# Shaping a nanobody against an Acinetobacter dehydratase

The target is an Acinetobacter 3-hydroxymyristoyl/3-hydroxydecanoyl-(acyl carrier protein) dehydratase. The site is a largely polar surface of beta strands and adjoining loops, with a small hydrophobic patch.

Target sequence: MSAYIPHSNLIKSNDQQFLFSARLDAGLKAFAGHFPNCPVFPGVAQIAMVKAIVEEHFANFQDLEKIEQLRFQGFIFPEQDIFIQIEPQDHSIQFKVSNAMQEPLASGRMMFKTQLAAQSTMSTQHASSQELMH

Starting nanobody: QVQLVESGGGLVQAGGSLRLSCAASGLTLSFYALGWFRQAPGKEREFVAAISWNGNTKYADSVKGRFTISRDNSKNTQYLQMNSLKPEDTAVYYCAANFGIWSEDEDEYDYWGQGTQVTVSS

Backbone model:
Amino acid sequence: MSAYIPHSNLIKSNDQQFLFSARLDAGLKAFAGHFPNCPVFPGVAQIAMVKAIVEEHFANFQDLEKIEQLRFQGFIFPEQDIFIQIEPQDHSIQFKVSNAMQEPLASGRMMFKTQLAAQSTMSTQHASSQELMH
Amino acid sequence: QVQLVESGGGLVQAGGSLRLSCAASGLTLSFYALGWFRQAPGKEREFVAAISWNGNTKYADSVKGRFTISRDNSKNTQYLQMNSLKPEDTAVYYCAANFGIWSEDEDEYDYWGQGTQVTVSS
């Protein structure tokens, strides 16, 4: 059974900034149907990947509302290593995705609903970001 | 080949100003957190300032309000504007770059410049 998006590994962090890496295995389900003879990691999968990292590692950031300043700046192909830089702020997370050649792939700011105290359960079913690609 | 080169150091009277520059080659600074550290004679190297890849800044308490870190990614260069200089600011100043995140811990930085001397006379 293949995963939809890659597993991400935390490489470096401090109290405000985080750096993750991921490898785009060719068997990831996100490559299916995108496109015949030219597999590309689609923008919706890139958003899903960043959202999954945020929800796994930052309990205060639940219920994604929208993404601002979203840019897709390069194609991501199977078997590439990518890096995801994340900086949480009050109710938002800024992110930047790059490849091993330090080329930009994606960037944006994820905006989350204001968290109430004691909210700890994470849900990935109802992301507010949608087909913002293209 | 990565290289960071500081410039702008020198001798200045207390209350004066200096602007340090750090020019990079062999890397794209926009993906790096950038920092300045300093080492006074007989002391350990200490954190001065950092600027994140998205422009947020952090300063040591001893320089807050007097020093300003900035970056110009189009010129692949970072700067440290130092105002209201005190004799205690006398040190060798080093620029540094770390992929993805900043740190107050010098051991986290991937690349370092050679240092530039700043001397503040009373």

All structures and binding effects described here are computed predictions, not measurements. Residues are numbered sequentially along each chain rather than by an antibody scheme. Each mutant is made from the current lead, the best design so far, and every replacement falls in the nanobody's binding loops, CDR1 to CDR3.

## The aromatic contacts across the loops

The first mutant combines F31N, S52A and W102F. In CDR1, F31 lies against target K96, S98 and Q102 to P104. In CDR2, S52 hydrogen-bonds to target E87, while W102 in CDR3 engages target N14 and Q17. Do these replacements sacrifice binding strength?

Prediction: Yes, strength is sacrificed. The mutant cannot be placed reliably on the target, and no single replacement can be blamed.

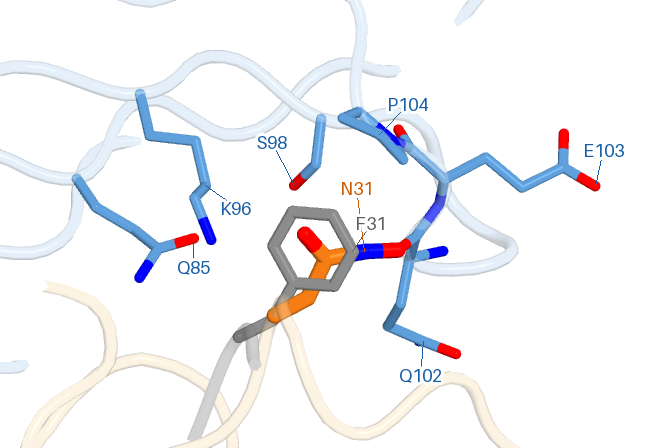
F31N beside target Q85, K96 and P104, with the old side chain gray, the new one orange and target residues blue. Here and below, any dashes link polar atoms that lie close in one sampled model; the text goes by what most predictions agree on, which may be fewer bonds.

Does binding survive F31N alone, which removes the ring lying against target K96 and P104?

Prediction: Yes, essentially intact, and the current lead stays. N31 hydrogen-bonds to target K96 and the Q102 backbone, which may offset the lost packing in this setting.

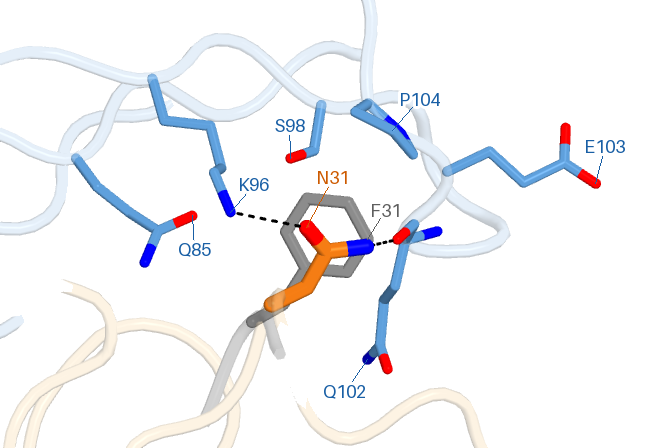
F31N among target K96, S98, Q102 and P104.

## CDR3 and the hydrophobic patch

Binder F99 rests on target L19 and F83. What is the impact of F99Y, which adds a hydroxyl to its ring?

Prediction: Binding strength decreases. No dependable pose emerges, but the hydroxyl may be hard to accommodate as the loops sit in this design.

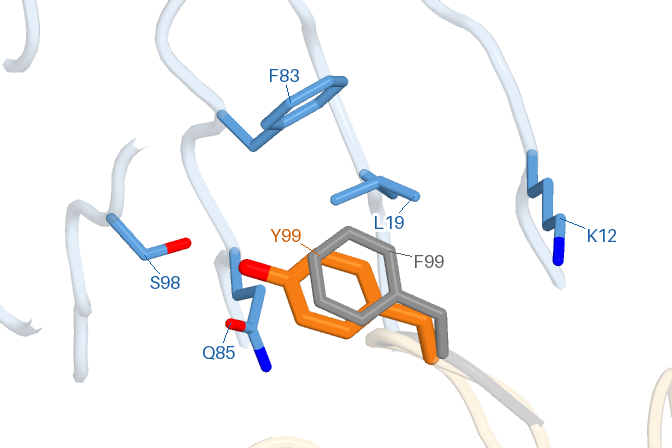
F99Y laid onto the earlier design's pose, near target L19, F83 and S98.

Nearby, binder I101 nestles against target K12, S13, Q17 and F18. Does I101Q sacrifice binding strength?

Prediction: Yes, binding weakens, and the placement becomes uncertain. A polar amide is probably a poor substitute for isoleucine's compact hydrocarbon.

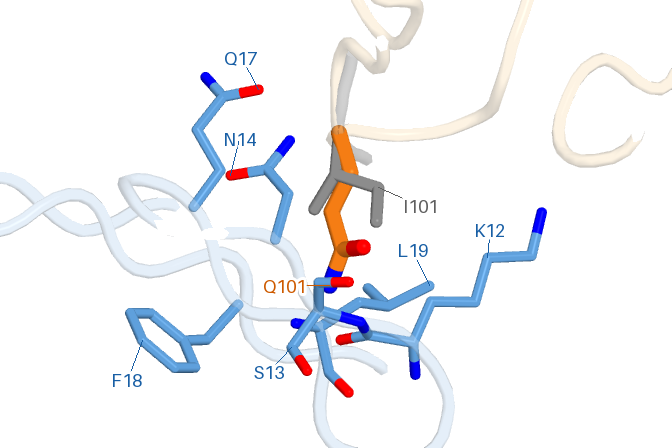
I101Q overlaid on the earlier pose, with target K12, S13, Q17 and F18.

Next come W53F, K58R and I101Y. In CDR2, W53 covers target Q85, I86 and Q94 to K96, while K58 has no stable partner. I101 sits against target K12 and Q17. Does binding survive intact?

Prediction: No, it weakens, so the starting design remains the current lead. Shrinking one packing residue or enlarging another could spoil the fit, but there is no trustworthy pose to check.

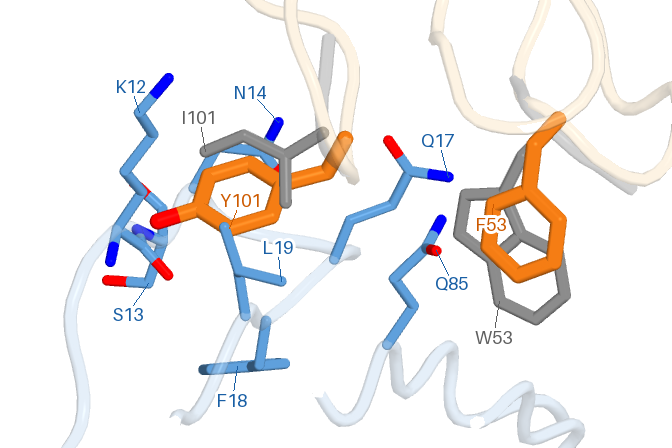
I101Y and W53F on the earlier pose, near target K12, Q17, L19 and Q85.

## Contacts along the target's strands

Binder S52 and N54 both hydrogen-bond to target E87, N54 also bonds to target Q94, and F99 covers the hydrophobic patch. How do S52T, N54T and F99Y together affect binding?

Prediction: Binding strength increases, and this mutant becomes the current lead. T52 meets target Q17, while T54 keeps the bond to target E87 and packs against E87 and Q94. Y99 touches target L19 and Q102 and hydrogen-bonds to S98. Since F99Y alone is unfavorable, the threonines may either accommodate it or outweigh its cost.

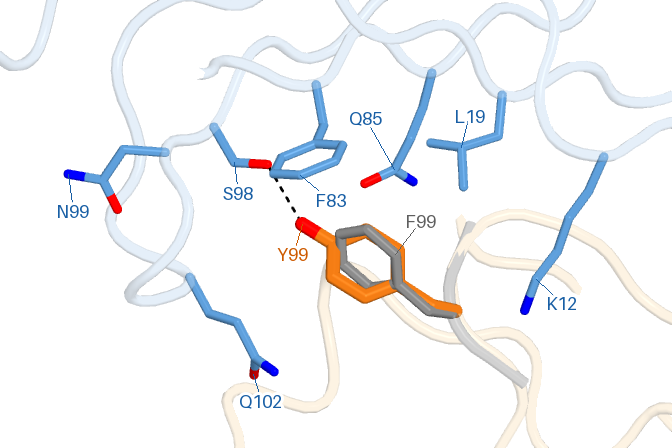
F99Y with target L19, F83, S98 and Q102.

Does I101L, which just moves a branch of the side chain touching target K12, S13, Q17 and F18, sacrifice strength?

Prediction: Yes, strength is lost. L101 keeps most of those neighbors but trades target F18 for L19. Shape seems to matter here as well as hydrophobicity.

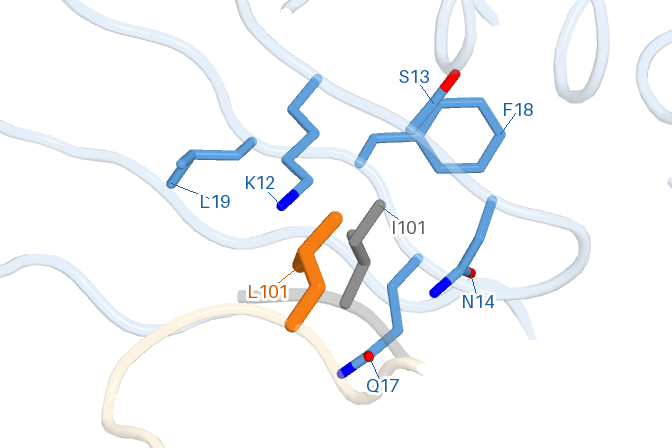
I101L beside target K12, Q17, F18 and L19.

Binder F31 now lies on target Q85, K96, S98 and P104, T54 bonds to target E87, and CDR3's D110 forms a salt bridge with target K12. Does binding survive F31Q, T54R and D110E intact?

Prediction: No, it weakens sharply, with no reliable pose. Losing a ring and lengthening other side chains could each disturb the fit, and their effects cannot be separated.

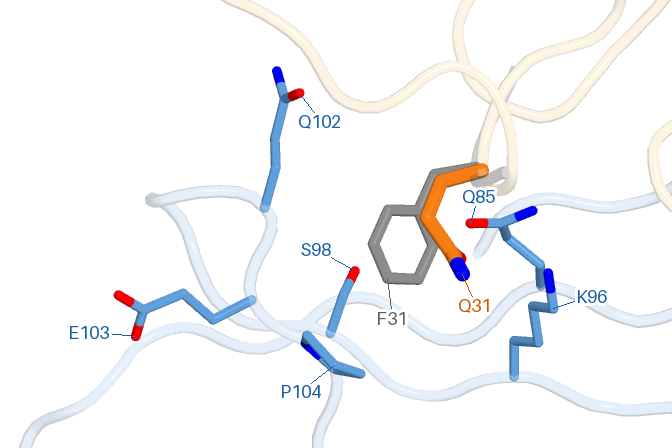
F31Q placed on the earlier pose, near target Q85, K96, S98 and P104.

## CDR1 and the surface around target K96

What does F31N do in the current lead, where the ring spans target Q85, K96, S98 and P104?

Prediction: Binding strength decreases. N31 again hydrogen-bonds to target K96 and the Q102 backbone, but these bonds apparently no longer make up for the ring. A replacement that is neutral in one background can be costly in another.

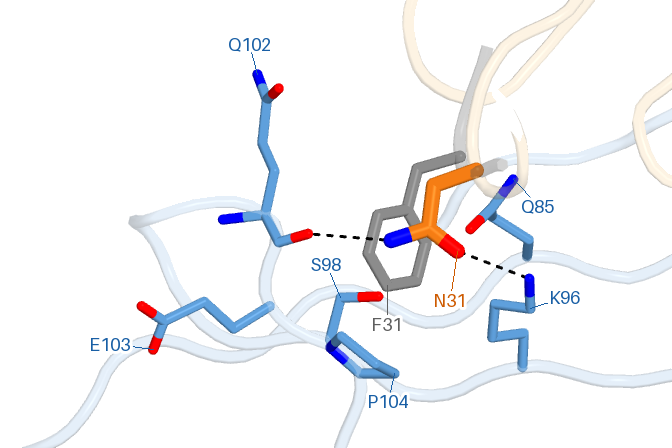
F31N with target Q85, K96, Q102 and P104.

Next door, binder S30 makes a backbone hydrogen bond to target K96. Does S30H sacrifice binding strength?

Prediction: No, strength improves, and S30H is carried forward. H30 has no lasting target contact itself. Elsewhere, Y99 gains a backbone bond to target K96, I101 reaches target Q85, and W102 gains a hydrogen bond to target N14. The benefit may therefore come indirectly, through how the loops settle.

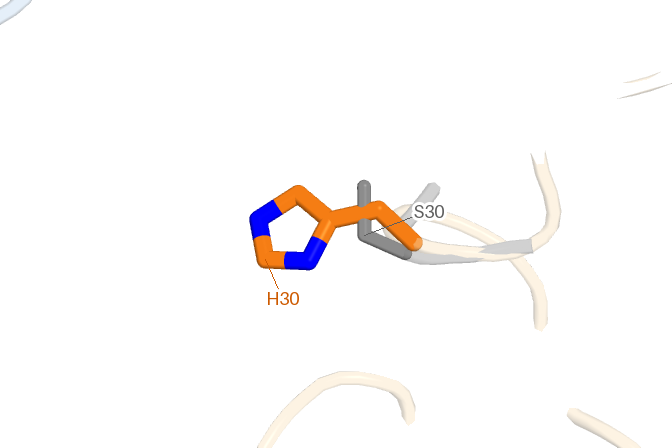
S30H with the old binder laid onto the new pose and no target residue close enough to draw.

## The target's flanking loops

In the current lead, binder D110 hydrogen-bonds to target Q102. Does binding survive D110T intact?

Prediction: No, it weakens greatly, and the complex cannot be modelled with confidence. Threonine may lack the reach or charge to hold that bond or support CDR3's shape.

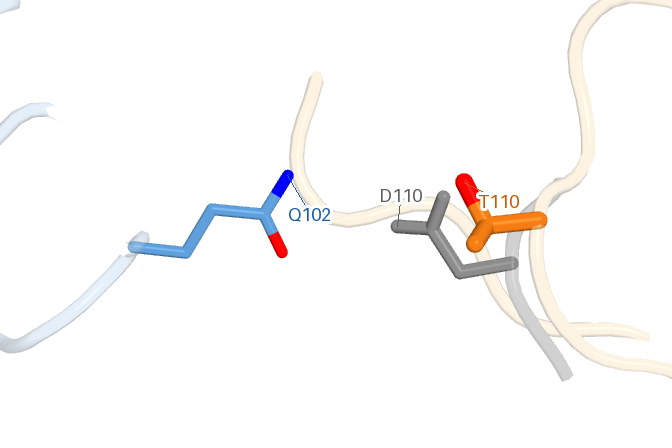
D110T near target Q102.

In CDR2, T57 makes a backbone hydrogen bond to target Q16. What is the impact of T57L?

Prediction: Binding strength decreases. L57 loses steady contact, and binder T52 lets go of target E87, although CDR1 gains contacts. Threonine may help hold CDR2 in position.

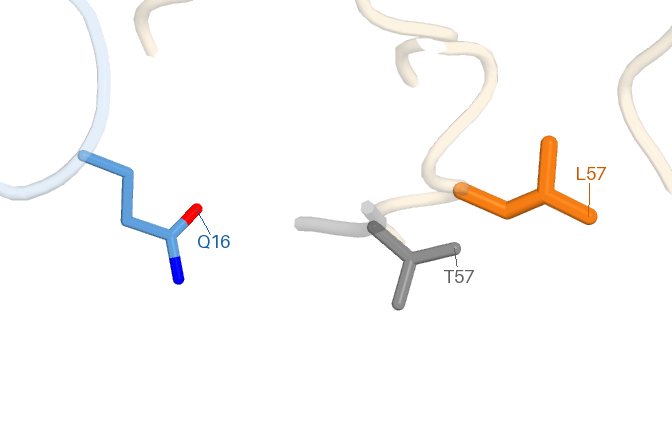
T57L near target Q16.

Binder N56 hydrogen-bonds to target E87, K58 now forms a salt bridge with target D15, and CDR3's G100 only grazes target Q85. Do N56Y, K58I and G100Y together sacrifice strength?

Prediction: No, strength is about preserved, and the current lead stays. Y56 bonds to target D15 and rests on Q16, I58 merely brushes target D15, and Y100 covers target L19, F83 and Q102. The new contacts plausibly balance the lost polar ones.

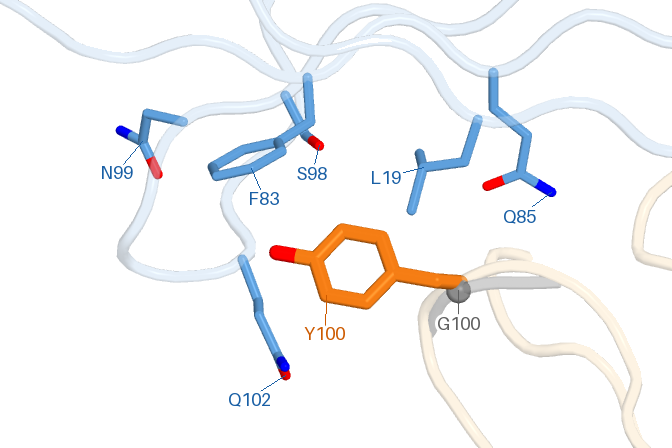
G100Y beside target L19, F83 and Q102.

## The exposed face of the sheet

Binder Y99 now lies against target K96, S98 and Q102, with a backbone bond to K96. Does binding survive Y99D intact?

Prediction: No, it weakens severely, leaving no convincing pose. A negative charge near the target lysine apparently cannot replace the ring's broad packing surface.

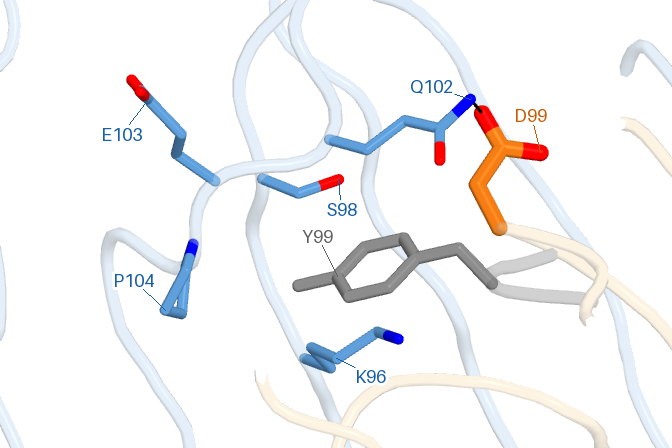
Y99D among target K96, S98 and Q102.

Binder T54 hydrogen-bonds to target E87 and touches Q94. How does T54I affect binding?

Prediction: Binding strength increases, and I54 joins the current lead. It gives up the hydrogen bond but lies across target E87, Q89 and Q94. These polar side chains have hydrocarbon stems, which likely suit isoleucine.

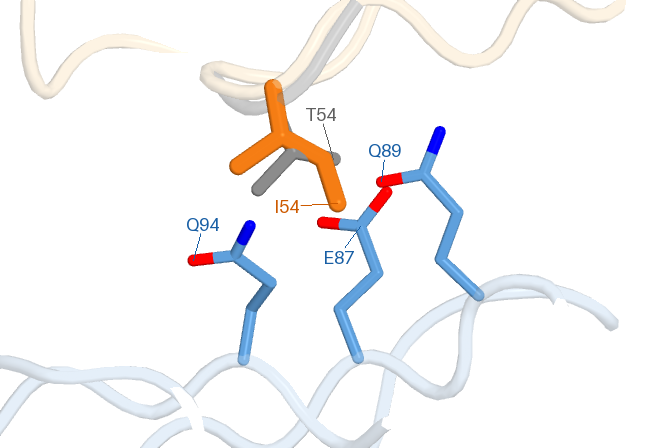
T54I with target E87, Q89 and Q94.

Binder G100, with no side chain, scarcely reaches target Q85. Does G100Q sacrifice binding strength?

Prediction: No, strength improves, and the replacement is kept. Q100 hydrogen-bonds to target K12 and leans on L19. Glutamine seems to fill unused space, offering a stem for packing and an amide for the lysine.

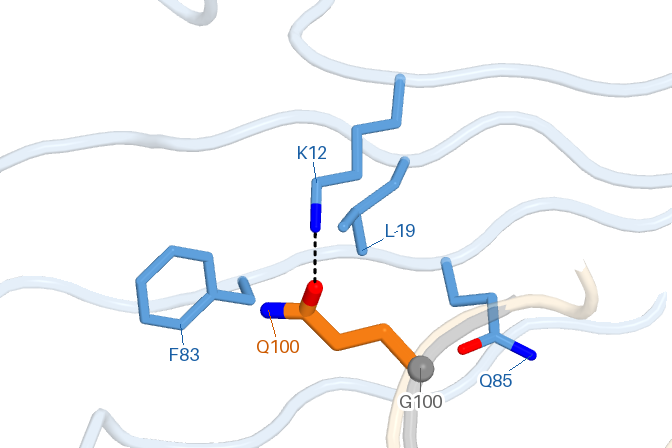
G100Q beside target K12, L19, F83 and Q85.

## What this target wants from a binder

The best design carries S30H, S52T, N54I, F99Y and G100Q, and is predicted to bind far better than the starting nanobody, with a confidently modelled interface.

Final sequence: QVQLVESGGGLVQAGGSLRLSCAASGLTLHFYALGWFRQAPGKEREFVAAITWIGNTKYADSVKGRFTISRDNSKNTQYLQMNSLKPEDTAVYYCAANYQIWSEDEDEYDYWGQGTQVTVSS

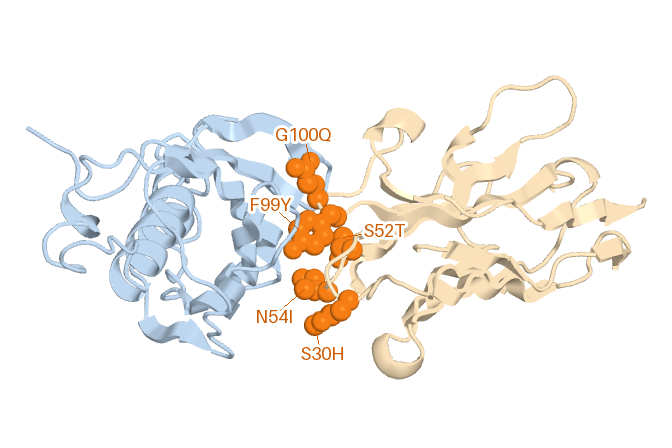
The whole final complex, with the target pale blue, the binder pale orange and side chains that differ from the start as orange spheres.

The predictions favor aromatic binder residues around target K96: F31, W53 and Y99. In CDR3, they favor glutamine at 100 to span target K12 and L19, and specifically isoleucine at 101. Binder W102 holds target N14 to Q17 and binder E108 pairs with target K12, though neither is tested alone.

In CDR2, the favored arrangement puts a branched hydrophobic residue at 54, hydrogen-bonding T52 and N56 beside target E87, and T57 and K58 along target Q16 and D15. Histidine at binder position 30 appears to help indirectly.

The predictions argue against aspartate at binder position 99, glutamine or leucine at 101, leucine at 57, and threonine at 110, even though D110 has no steady target contact in the final model. They also caution against judging a replacement in one background only, since F31N and F99Y each fare differently depending on what accompanies them.